The target was a LAGLIDADG homing endonuclease domain-containing protein from the Patescibacteria group: MIHRIMVGHMLGDGHIAKVYRGNSYFVVHRKAKHHEYNLWTKNVLLDNGFIVSDNYPKIGQSYGSNNFPSSYLRTGRGKFWSEQRLLWYRNGQKILPRKYIEKNFDNLSFLLWFLDDGDSNGRISTDSFLRNDVIFLRDFINQKYGIRFNIQHQHNRPQHNILKCPKKKRNKLSAIFQSPSISIPCMSYKLNWT

The starting binder was a nanobody, numbered sequentially along its chain: QVQLQESGGGLVQPGGSLRLSCAASGRTGSVYAMGWFRQAPGKGREFVASIIVIDGDTDYTDSVKGRFTISRDNAKNTMYLQMNNLKPEDTATYYCARGSPPGDLFLEGYYDHWGQGTQVTVSS

Computed backbone of the complex, before any changes:
Amino acid sequence: MIHRIMVGHMLGDGHIAKVYRGNSYFVVHRKAKHHEYNLWTKNVLLDNGFIVSDNYPKIGQSYGSNNFPSSYLRTGRGKFWSEQRLLWYRNGQKILPRKYIEKNFDNLSFLLWFLDDGDSNGRISTDSFLRNDVIFLRDFINQKYGIRFNIQHQHNRPQHNILKCPKKKRNKLSAIFQSPSISIPCMSYKLNWT
Amino acid sequence: QVQLQESGGGLVQPGGSLRLSCAASGRTGSVYAMGWFRQAPGKGREFVASIIVIDGDTDYTDSVKGRFTISRDNAKNTMYLQMNNLKPEDTATYYCARGSPPGDLFLEGYYDHWGQGTQVTVSS
Repeated sequence: MIHRIMVGHMLGDGHIAKVYRGNSYFVVHRKAKHHEYNLWTKNVLLDNGFIVSDNYPKIGQSYGSNNFPSSYLRTGRGKFWSEQRLLWYRNGQKILPRKYIEKNFDNLSFLLWFLDDGDSNGRISTDSFLRNDVIFLRDFINQKYGIRFNIQHQHNRPQHNILKCPKKKRNKLSAIFQSPSISIPCMSYKLNWT
Repeated sequence: QVQLQESGGGLVQPGGSLRLSCAASGRTGSVYAMGWFRQAPGKGREFVASIIVIDGDTDYTDSVKGRFTISRDNAKNTMYLQMNNLKPEDTATYYCARGSPPGDLFLEGYYDHWGQGTQVTVSS
């Protein structure tokens, strides 16, 4: 259960923080309007035996601006998070652990990733990924689901790639996202494709 | 654009105290964390302390733990480093820095904005 969740969040907005001394911990820092997504994640973490303090997720203001409220979810420190850190990071940079993704990526992983990085036009932002990793994700999704995403460049950021679902495959993608039977109402707008 | 301005450095005797300030101005956007680094002559810039803005969680390098305290005043957009029981090996230029999104707060490369530095000299 937890590994499919990790794939979804770590492809998306999830982060594993390394401290100067001690075990790592898991973090999600979202816009305050997405607070219900952090509550959903907290409950999954608790159900899987992970420590999350009662005062998380926390809504607060960003330093130097009162107009950017955020929701901040944080776990307790633990060996599991330190092990996940070794998979997802090299030299302080997030990487894609391809074998781990191939083993654990499923419909729930895909939905969680899309809720973070997707939009209402069937696009998935991959700004932080190397091009070879974007190609890997495209090819893996095609092999697993029979959906070949197009790799496109953002017009005003030509070094940034995006994955776009072909229009004729969007019903199939929608069925994949409905399969986990979960509801995160604050994120439903991302699934209303035009 | 954001600008960071350090102040409060100076010359102090061993065992003395200083309080450094880091004032932020301009458009800051969303900030996840702030940090203090120091650089002694002929050495690289090293991590001193960090604070996560939203929850106030702090971290310190071993050599300053128990002597230095990082804190912030949200109303004034100002971060502080209280330095007690100063030692000659604390002599350095001290820099404040900020970063977003979440990342490794002890790494220099995480931070995207830096102050100009303030000199701290501990003379025996």

The site combined target strand residues (Val27, Lys58, Gly60, Tyr72, Arg74), loops around Tyr20 and Tyr63, and Arg85 on a helix. All structures and binding outcomes were computed, and none was measured. Each trial mutated the incumbent, the best design up to that point, and was compared with it. Below, mutated residues are the binder's, and the residues they contact are the target's.

## Trial 1

Tyr32 to Gln in CDR1 was paired with Phe106 to Asp in CDR3. Tyr32 had packed against His29 and hydrogen-bonded to Tyr72, while Phe106 lay against Lys18, Val19 and Tyr20. With these mutations, predicted binding weakened sharply, and the starting design was retained. No reliable pose emerged. Replacing both rings with polar groups probably removed important packing, although the two effects could not be separated.

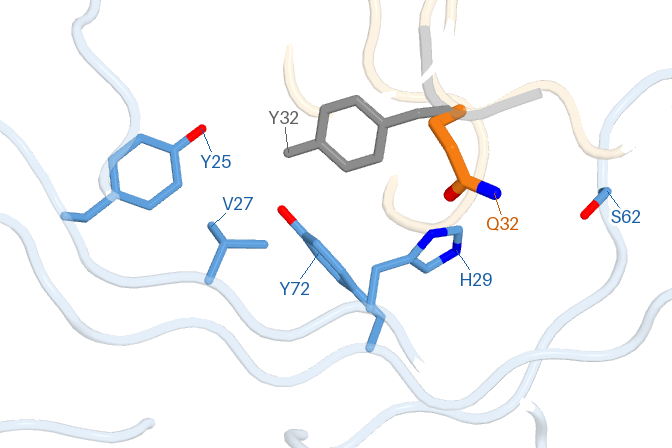
Tyr32 to Gln, overlaid on the earlier pose near target His29 and Tyr72, with the old side chain gray, the new one orange and target residues blue. Throughout, dashed lines are the polar contacts of just the one model drawn; some don't hold up in repeat predictions, and the text doesn't count them.

## Trial 2

Asp112 to Gln altered a CDR3 residue with no stable target contact. The change was about neutral for predicted binding and was not kept. Gln112 also made no lasting contact, suggesting that charge here mattered little in this pose.

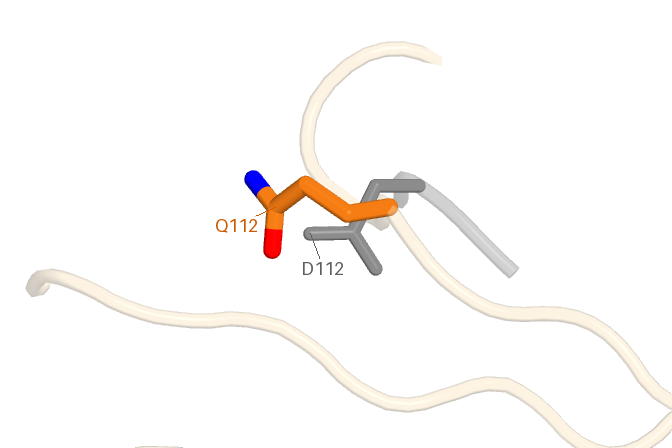
Asp112 to Gln, with no target residue near enough to draw.

## Trial 3

Val31 to Phe in CDR1 accompanied Pro102 to Phe in CDR3. Val31 had touched Tyr63, and Pro102 had touched His15, Val27 and His29. Following these mutations, predicted binding was enhanced, and the variant became the incumbent. In a shifted pose, Phe31 covered Lys58, Ile59, Gly60, Ser70 and Tyr72, while Phe102 met Val27, His29 and Tyr72. The larger rings plausibly buried more of the strand surface around target Tyr72.

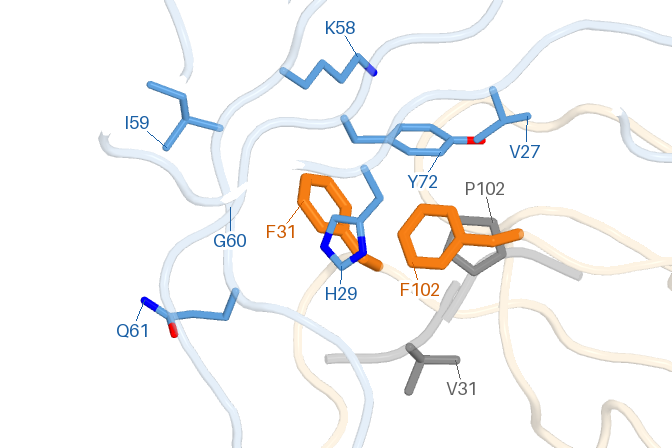
Val31 to Phe and Pro102 to Phe near target Val27, Gly60 and Tyr72, with the old binder overlaid on the new pose.

## Trial 4

Ser100 to Asn and Asp104 to Ile both lay in CDR3. Ser100 had contacted Tyr63, while Asp104 formed a salt bridge with Arg85 and a hydrogen bond to the Lys18 backbone. With this pair, predicted affinity stayed about where it was, and the incumbent remained. Asn100 had no persistent partner, and Ile104 only grazed Lys18, Arg85 and Gly92. The salt bridge therefore seemed dispensable in this combination.

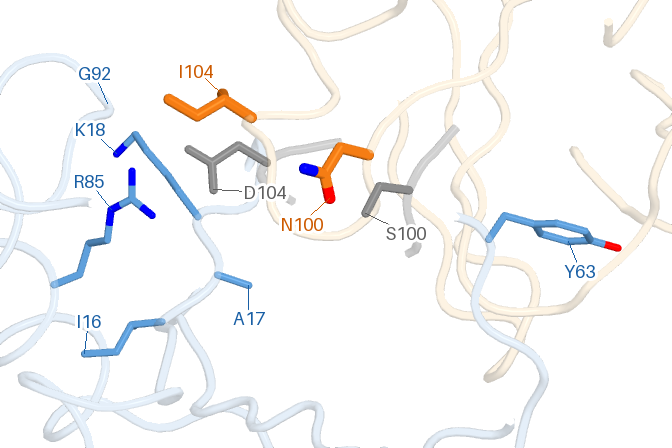
Asp104 to Ile and Ser100 to Asn near target Lys18, Tyr63 and Arg85.

## Trial 5

Asp104 to Phe was combined with Asp112 to Arg. Asp104 had engaged Lys18 and Arg85, and Asp112 by now hydrogen-bonded to Tyr63. Against the target, the pair made for a much worse predicted binder and was discarded. The complex could not be placed reliably. Ring bulk or the more positive charge may have suited this basic site poorly.

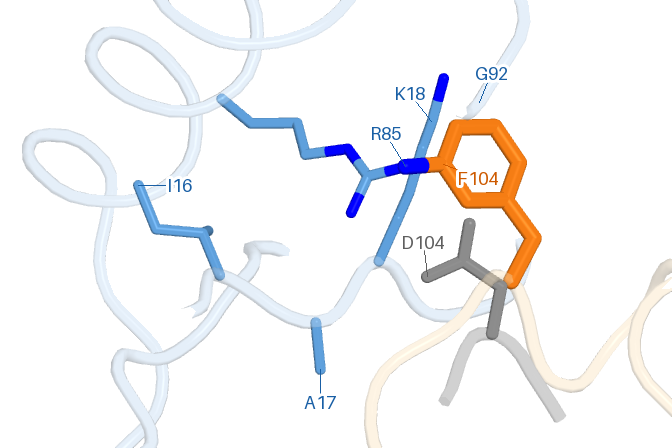
Asp104 to Phe near target Lys18 and Arg85.

## Trial 6

Phe102 to Pro restored the original residue in place of a ring contacting Val27, His29 and Tyr72. With this reversion, modelled binding weakened greatly, so Phe102 stayed. No dependable pose was found. Phe31 alone thus did not deliver the earlier gain and apparently needed a larger residue at binder position 102.

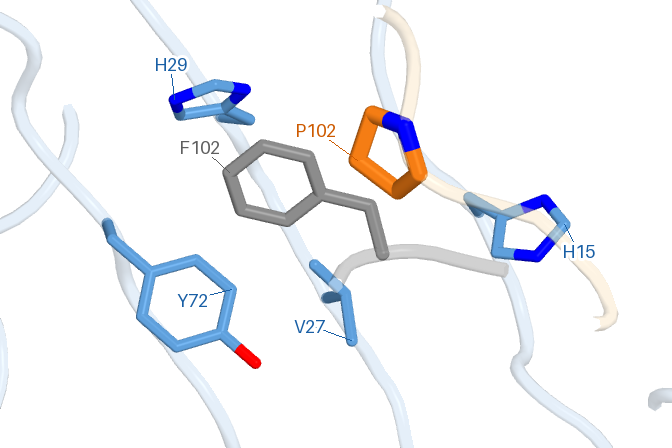
Phe102 to Pro near target Val27, His29 and Tyr72.

## Trial 7

Pro101 to Leu and Phe106 to Leu replaced CDR3 residues resting on Tyr63 and on the Lys18–Tyr20 loop, respectively. The change hurt predicted binding and was dropped. The pose moved, Leu101 found no stable partner, and Leu106 reached Lys18 and Tyr20 but not Val19. Lost proline rigidity or poorer loop coverage could have been responsible.

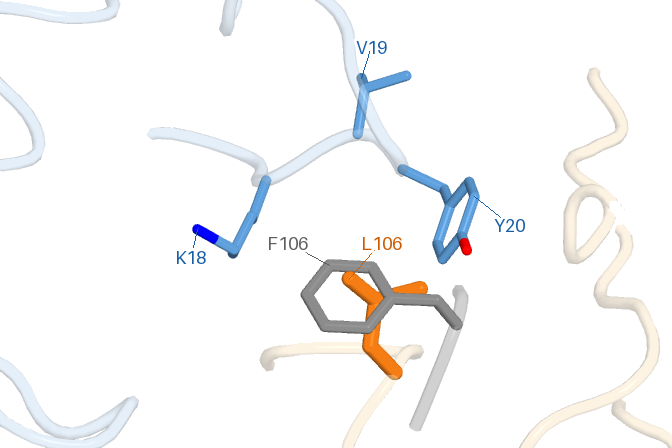
Phe106 to Leu beside target Lys18, Val19 and Tyr20.

## Trial 8

Phe106 to Trp enlarged the ring lying against Lys18, Val19 and Tyr20. Following this mutation, computed binding was reduced, and Phe106 was retained. Trp106 kept the same partners, but binder framework residue Thr61 lost its hydrogen bond and packing with Tyr20. The bulkier ring may have disturbed that neighboring contact.

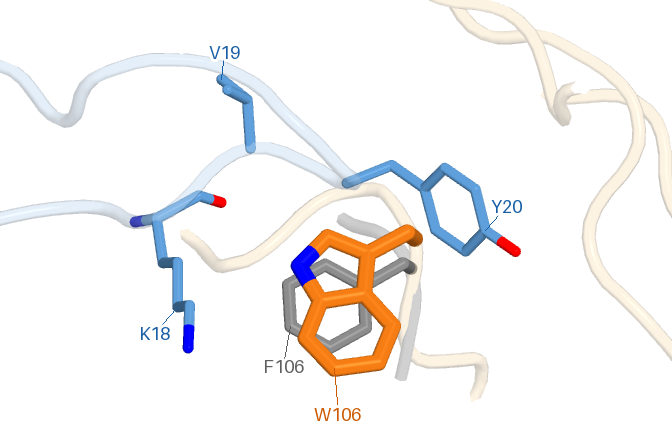
Phe106 to Trp beside target Lys18, Val19 and Tyr20.

## Trial 9

Gly99 to Ser added a side chain at a CDR3 position that had only brushed Tyr63. With Ser99, predicted affinity fell, and the incumbent stood. The serine made no stable contact, and the shifted pose separated binder Phe31 from Gly60 and Tyr72. Glycine may have permitted a loop shape that supported this packing.

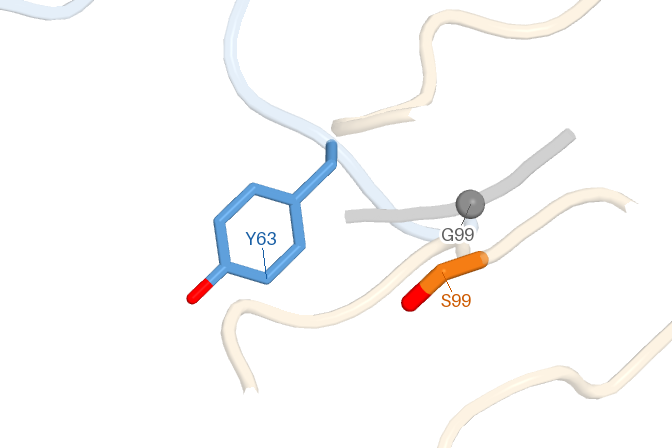
Gly99 to Ser near target Tyr63.

## Trial 10

Gly99 to Leu placed a larger, nonpolar group at the same position near Tyr63. This made for a worse predicted binder and was also set aside. Leu99 had no lasting partner, and binder Phe31 again left Gly60 and Tyr72. Similar results from such different side chains suggested a need for glycine's small size or flexibility.

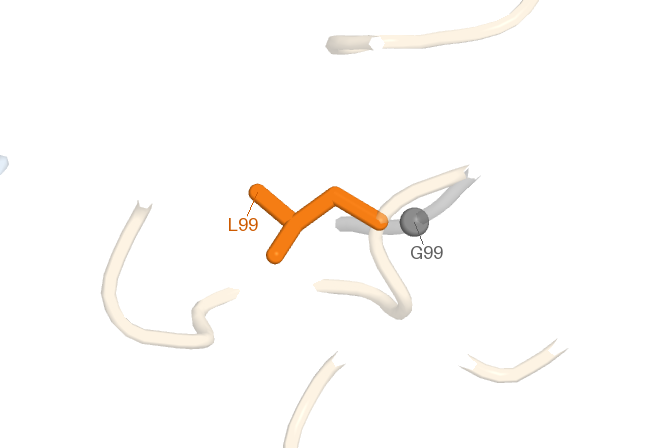
Gly99 to Leu, with the old binder overlaid on the new pose and no target residue near enough to draw.

## Trial 11

Gly29 to Tyr and Ser30 to Asp altered CDR1. Gly29 had lacked stable contacts, and Ser30 had grazed Gly60 and Gln61. With these mutations, predicted binding improved, giving a new incumbent. Tyr29 packed along Gln61, Ser62 and Tyr63, while Asp30 touched Gly60 and hydrogen-bonded to the Gln61 backbone. Binder Phe31 added a backbone hydrogen bond with Tyr63. Together, the mutations seemed to fasten CDR1 along this target loop.

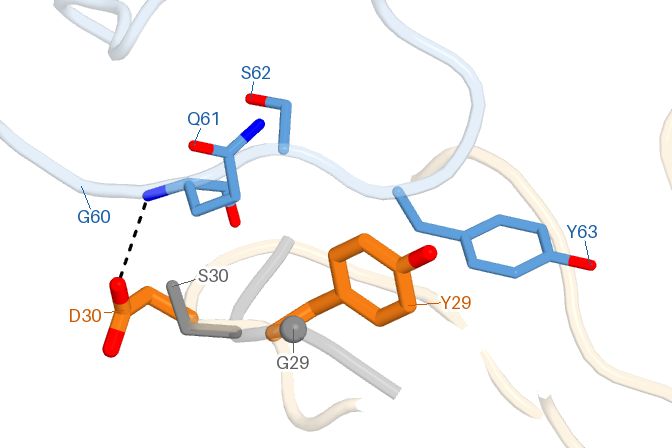
Gly29 to Tyr and Ser30 to Asp along target Gly60, Gln61, Ser62 and Tyr63.

## Trial 12

Asp30 to Arg was paired with Leu105 to Phe in CDR3. Asp30 had engaged Gly60 and Gln61, whereas Leu105 scarcely reached Lys18. The change hurt predicted binding badly and was not kept. Arg30 hydrogen-bonded to the Ile59 and Gln61 backbone but brought positive charge close to Lys58, and Phe105 only brushed Lys18 and Tyr25. Repulsion was a plausible cause, though not an isolated one.

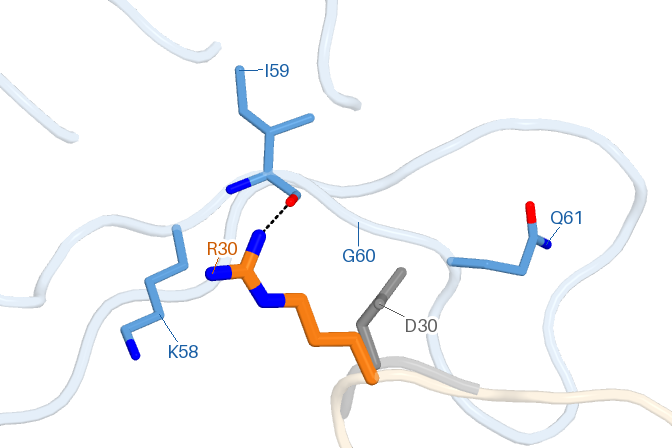
Asp30 to Arg near target Lys58, Ile59 and Gln61.

## Trial 13

Phe102 to Arg replaced a ring that now contacted His15, His29, Ser62 and Tyr72. Following this mutation, predicted binding was essentially unaltered, and Phe102 remained. Arg102 kept a backbone hydrogen bond to His15 and packed against His15, Val27 and His29. Given the result with proline, size and reach seemed more important here than aromaticity.

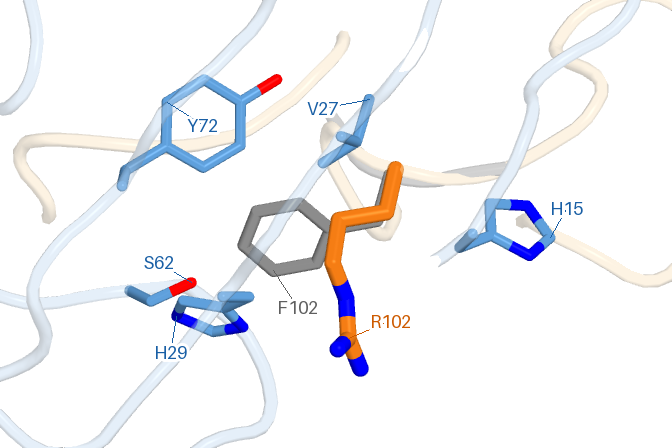
Phe102 to Arg near target His15, Val27, His29 and Tyr72.

## Trial 14

Ser100 to Arg lengthened a residue that by now made only marginal contact with Tyr63. With Arg100, predicted affinity rose substantially, and the variant became the incumbent. Arg100 packed against Tyr63, binder Arg27 gained a hydrogen bond to Gln61, and binder Phe102 picked up Tyr25 and Val27. Arginine's reach and possible cation–π attraction may have suited the tyrosine ring, which the shorter asparagine had failed to engage.

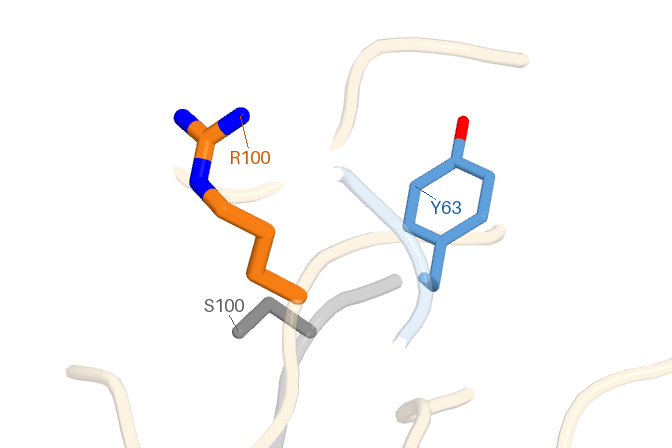
Ser100 to Arg beside target Tyr63.

## Trial 15

Asp30 to Asn and Asp104 to Gly removed acidic groups from residues contacting Gly60 and Gln61, and Lys18 and Arg85, respectively. The pair made for a far worse predicted binder and was discarded. Asn30 kept only a hydrogen bond to the Gln61 backbone, Gly104 lost the salt bridge, and binder Phe31 left Lys58 and Ile59. Since Ile104 had been tolerated, a loosened CDR1 or glycine's flexibility may have mattered more than that bridge.

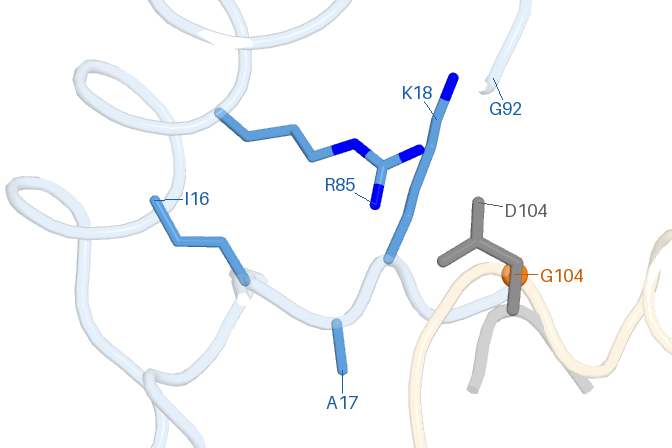
Asp104 to Gly near target Lys18 and Arg85.

## Trial 16

Ile54 to Ala and Asp57 to Gly trimmed CDR2. Ile54 had packed against Lys58, and Asp57 had formed salt bridges with Arg74 and Arg77. With these mutations, modelled binding weakened markedly, and the incumbent stayed. Ala54 made only a backbone hydrogen bond to Lys58, and Gly57 had no stable contact. Lost charge pairing and lost packing may both have contributed.

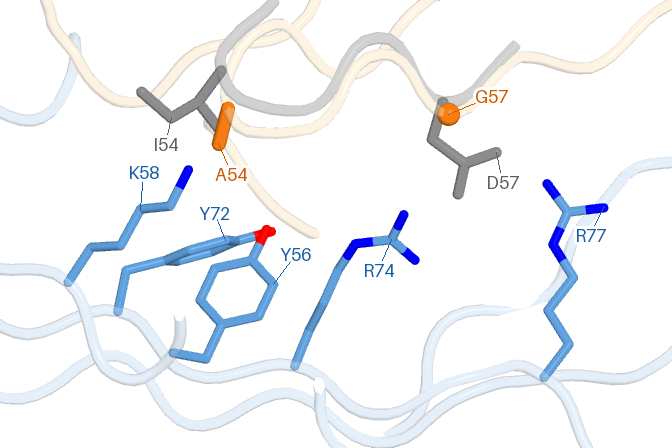
Ile54 to Ala and Asp57 to Gly near target Lys58, Arg74 and Arg77.

## Trial 17

Thr58 to Asp in CDR2 accompanied Phe106 to Ile. The Thr58 backbone had hydrogen-bonded to Arg77, and Phe106 had covered Lys18 through Tyr20. The change severely hurt predicted binding and was dropped. Asp58 merely grazed Arg77 despite their opposite charges, and Ile106 missed Val19, as leucine had. Either loss could have loosened the interface.

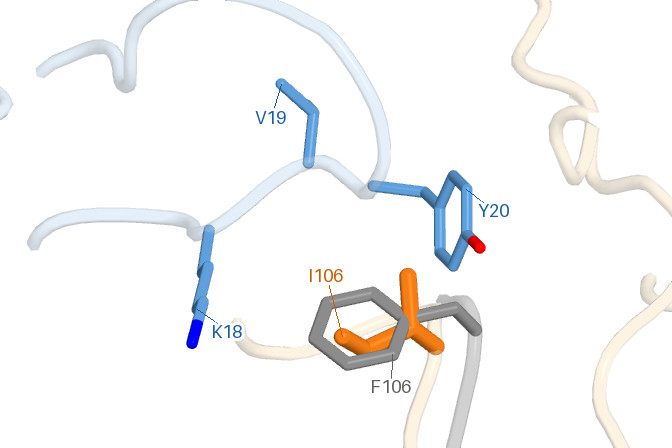
Phe106 to Ile beside target Lys18, Val19 and Tyr20.

## The resulting design

The best design came from trial 14 and carried Gly29 to Tyr, Ser30 to Asp, Val31 to Phe, Ser100 to Arg and Pro102 to Phe. Its interface was modelled with confidence, and it was predicted to bind far better than the starting nanobody.

Its sequence was: QVQLQESGGGLVQPGGSLRLSCAASGRTYDFYAMGWFRQAPGKGREFVASIIVIDGDTDYTDSVKGRFTISRDNAKNTMYLQMNNLKPEDTATYYCARGRPFGDLFLEGYYDHWGQGTQVTVSS

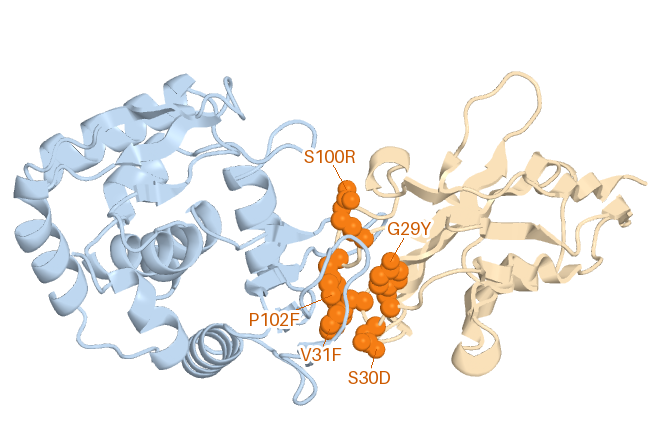
The final complex, with the target pale blue, the binder pale orange and side chains differing from the start as orange spheres.

The predictions favored large side chains over the strands around target Tyr72, with binder Phe31 supported by Phe or Arg, rather than Pro, at position 102. Along target Gly60 to Tyr63, they favored Tyr29 with Asp30, backbone hydrogen bonds from CDR1, and the long Arg100 against Tyr63. At the target's Lys18–Tyr20 loop, phenylalanine fared best at binder position 106, although only tryptophan was compared in isolation.

Acidic binder residues Asp55 and Asp57 complemented the target's Arg74 and Arg77 patch, whereas the Asp104 bridge to Arg85 appeared less essential. The predictions argued against any tested side chain in place of binder Gly99. On the weaker evidence of paired mutations, they also argued against positive charge near target Lys58, replacing binder Tyr32 with Gln, and trimming binder Ile54 and Asp57.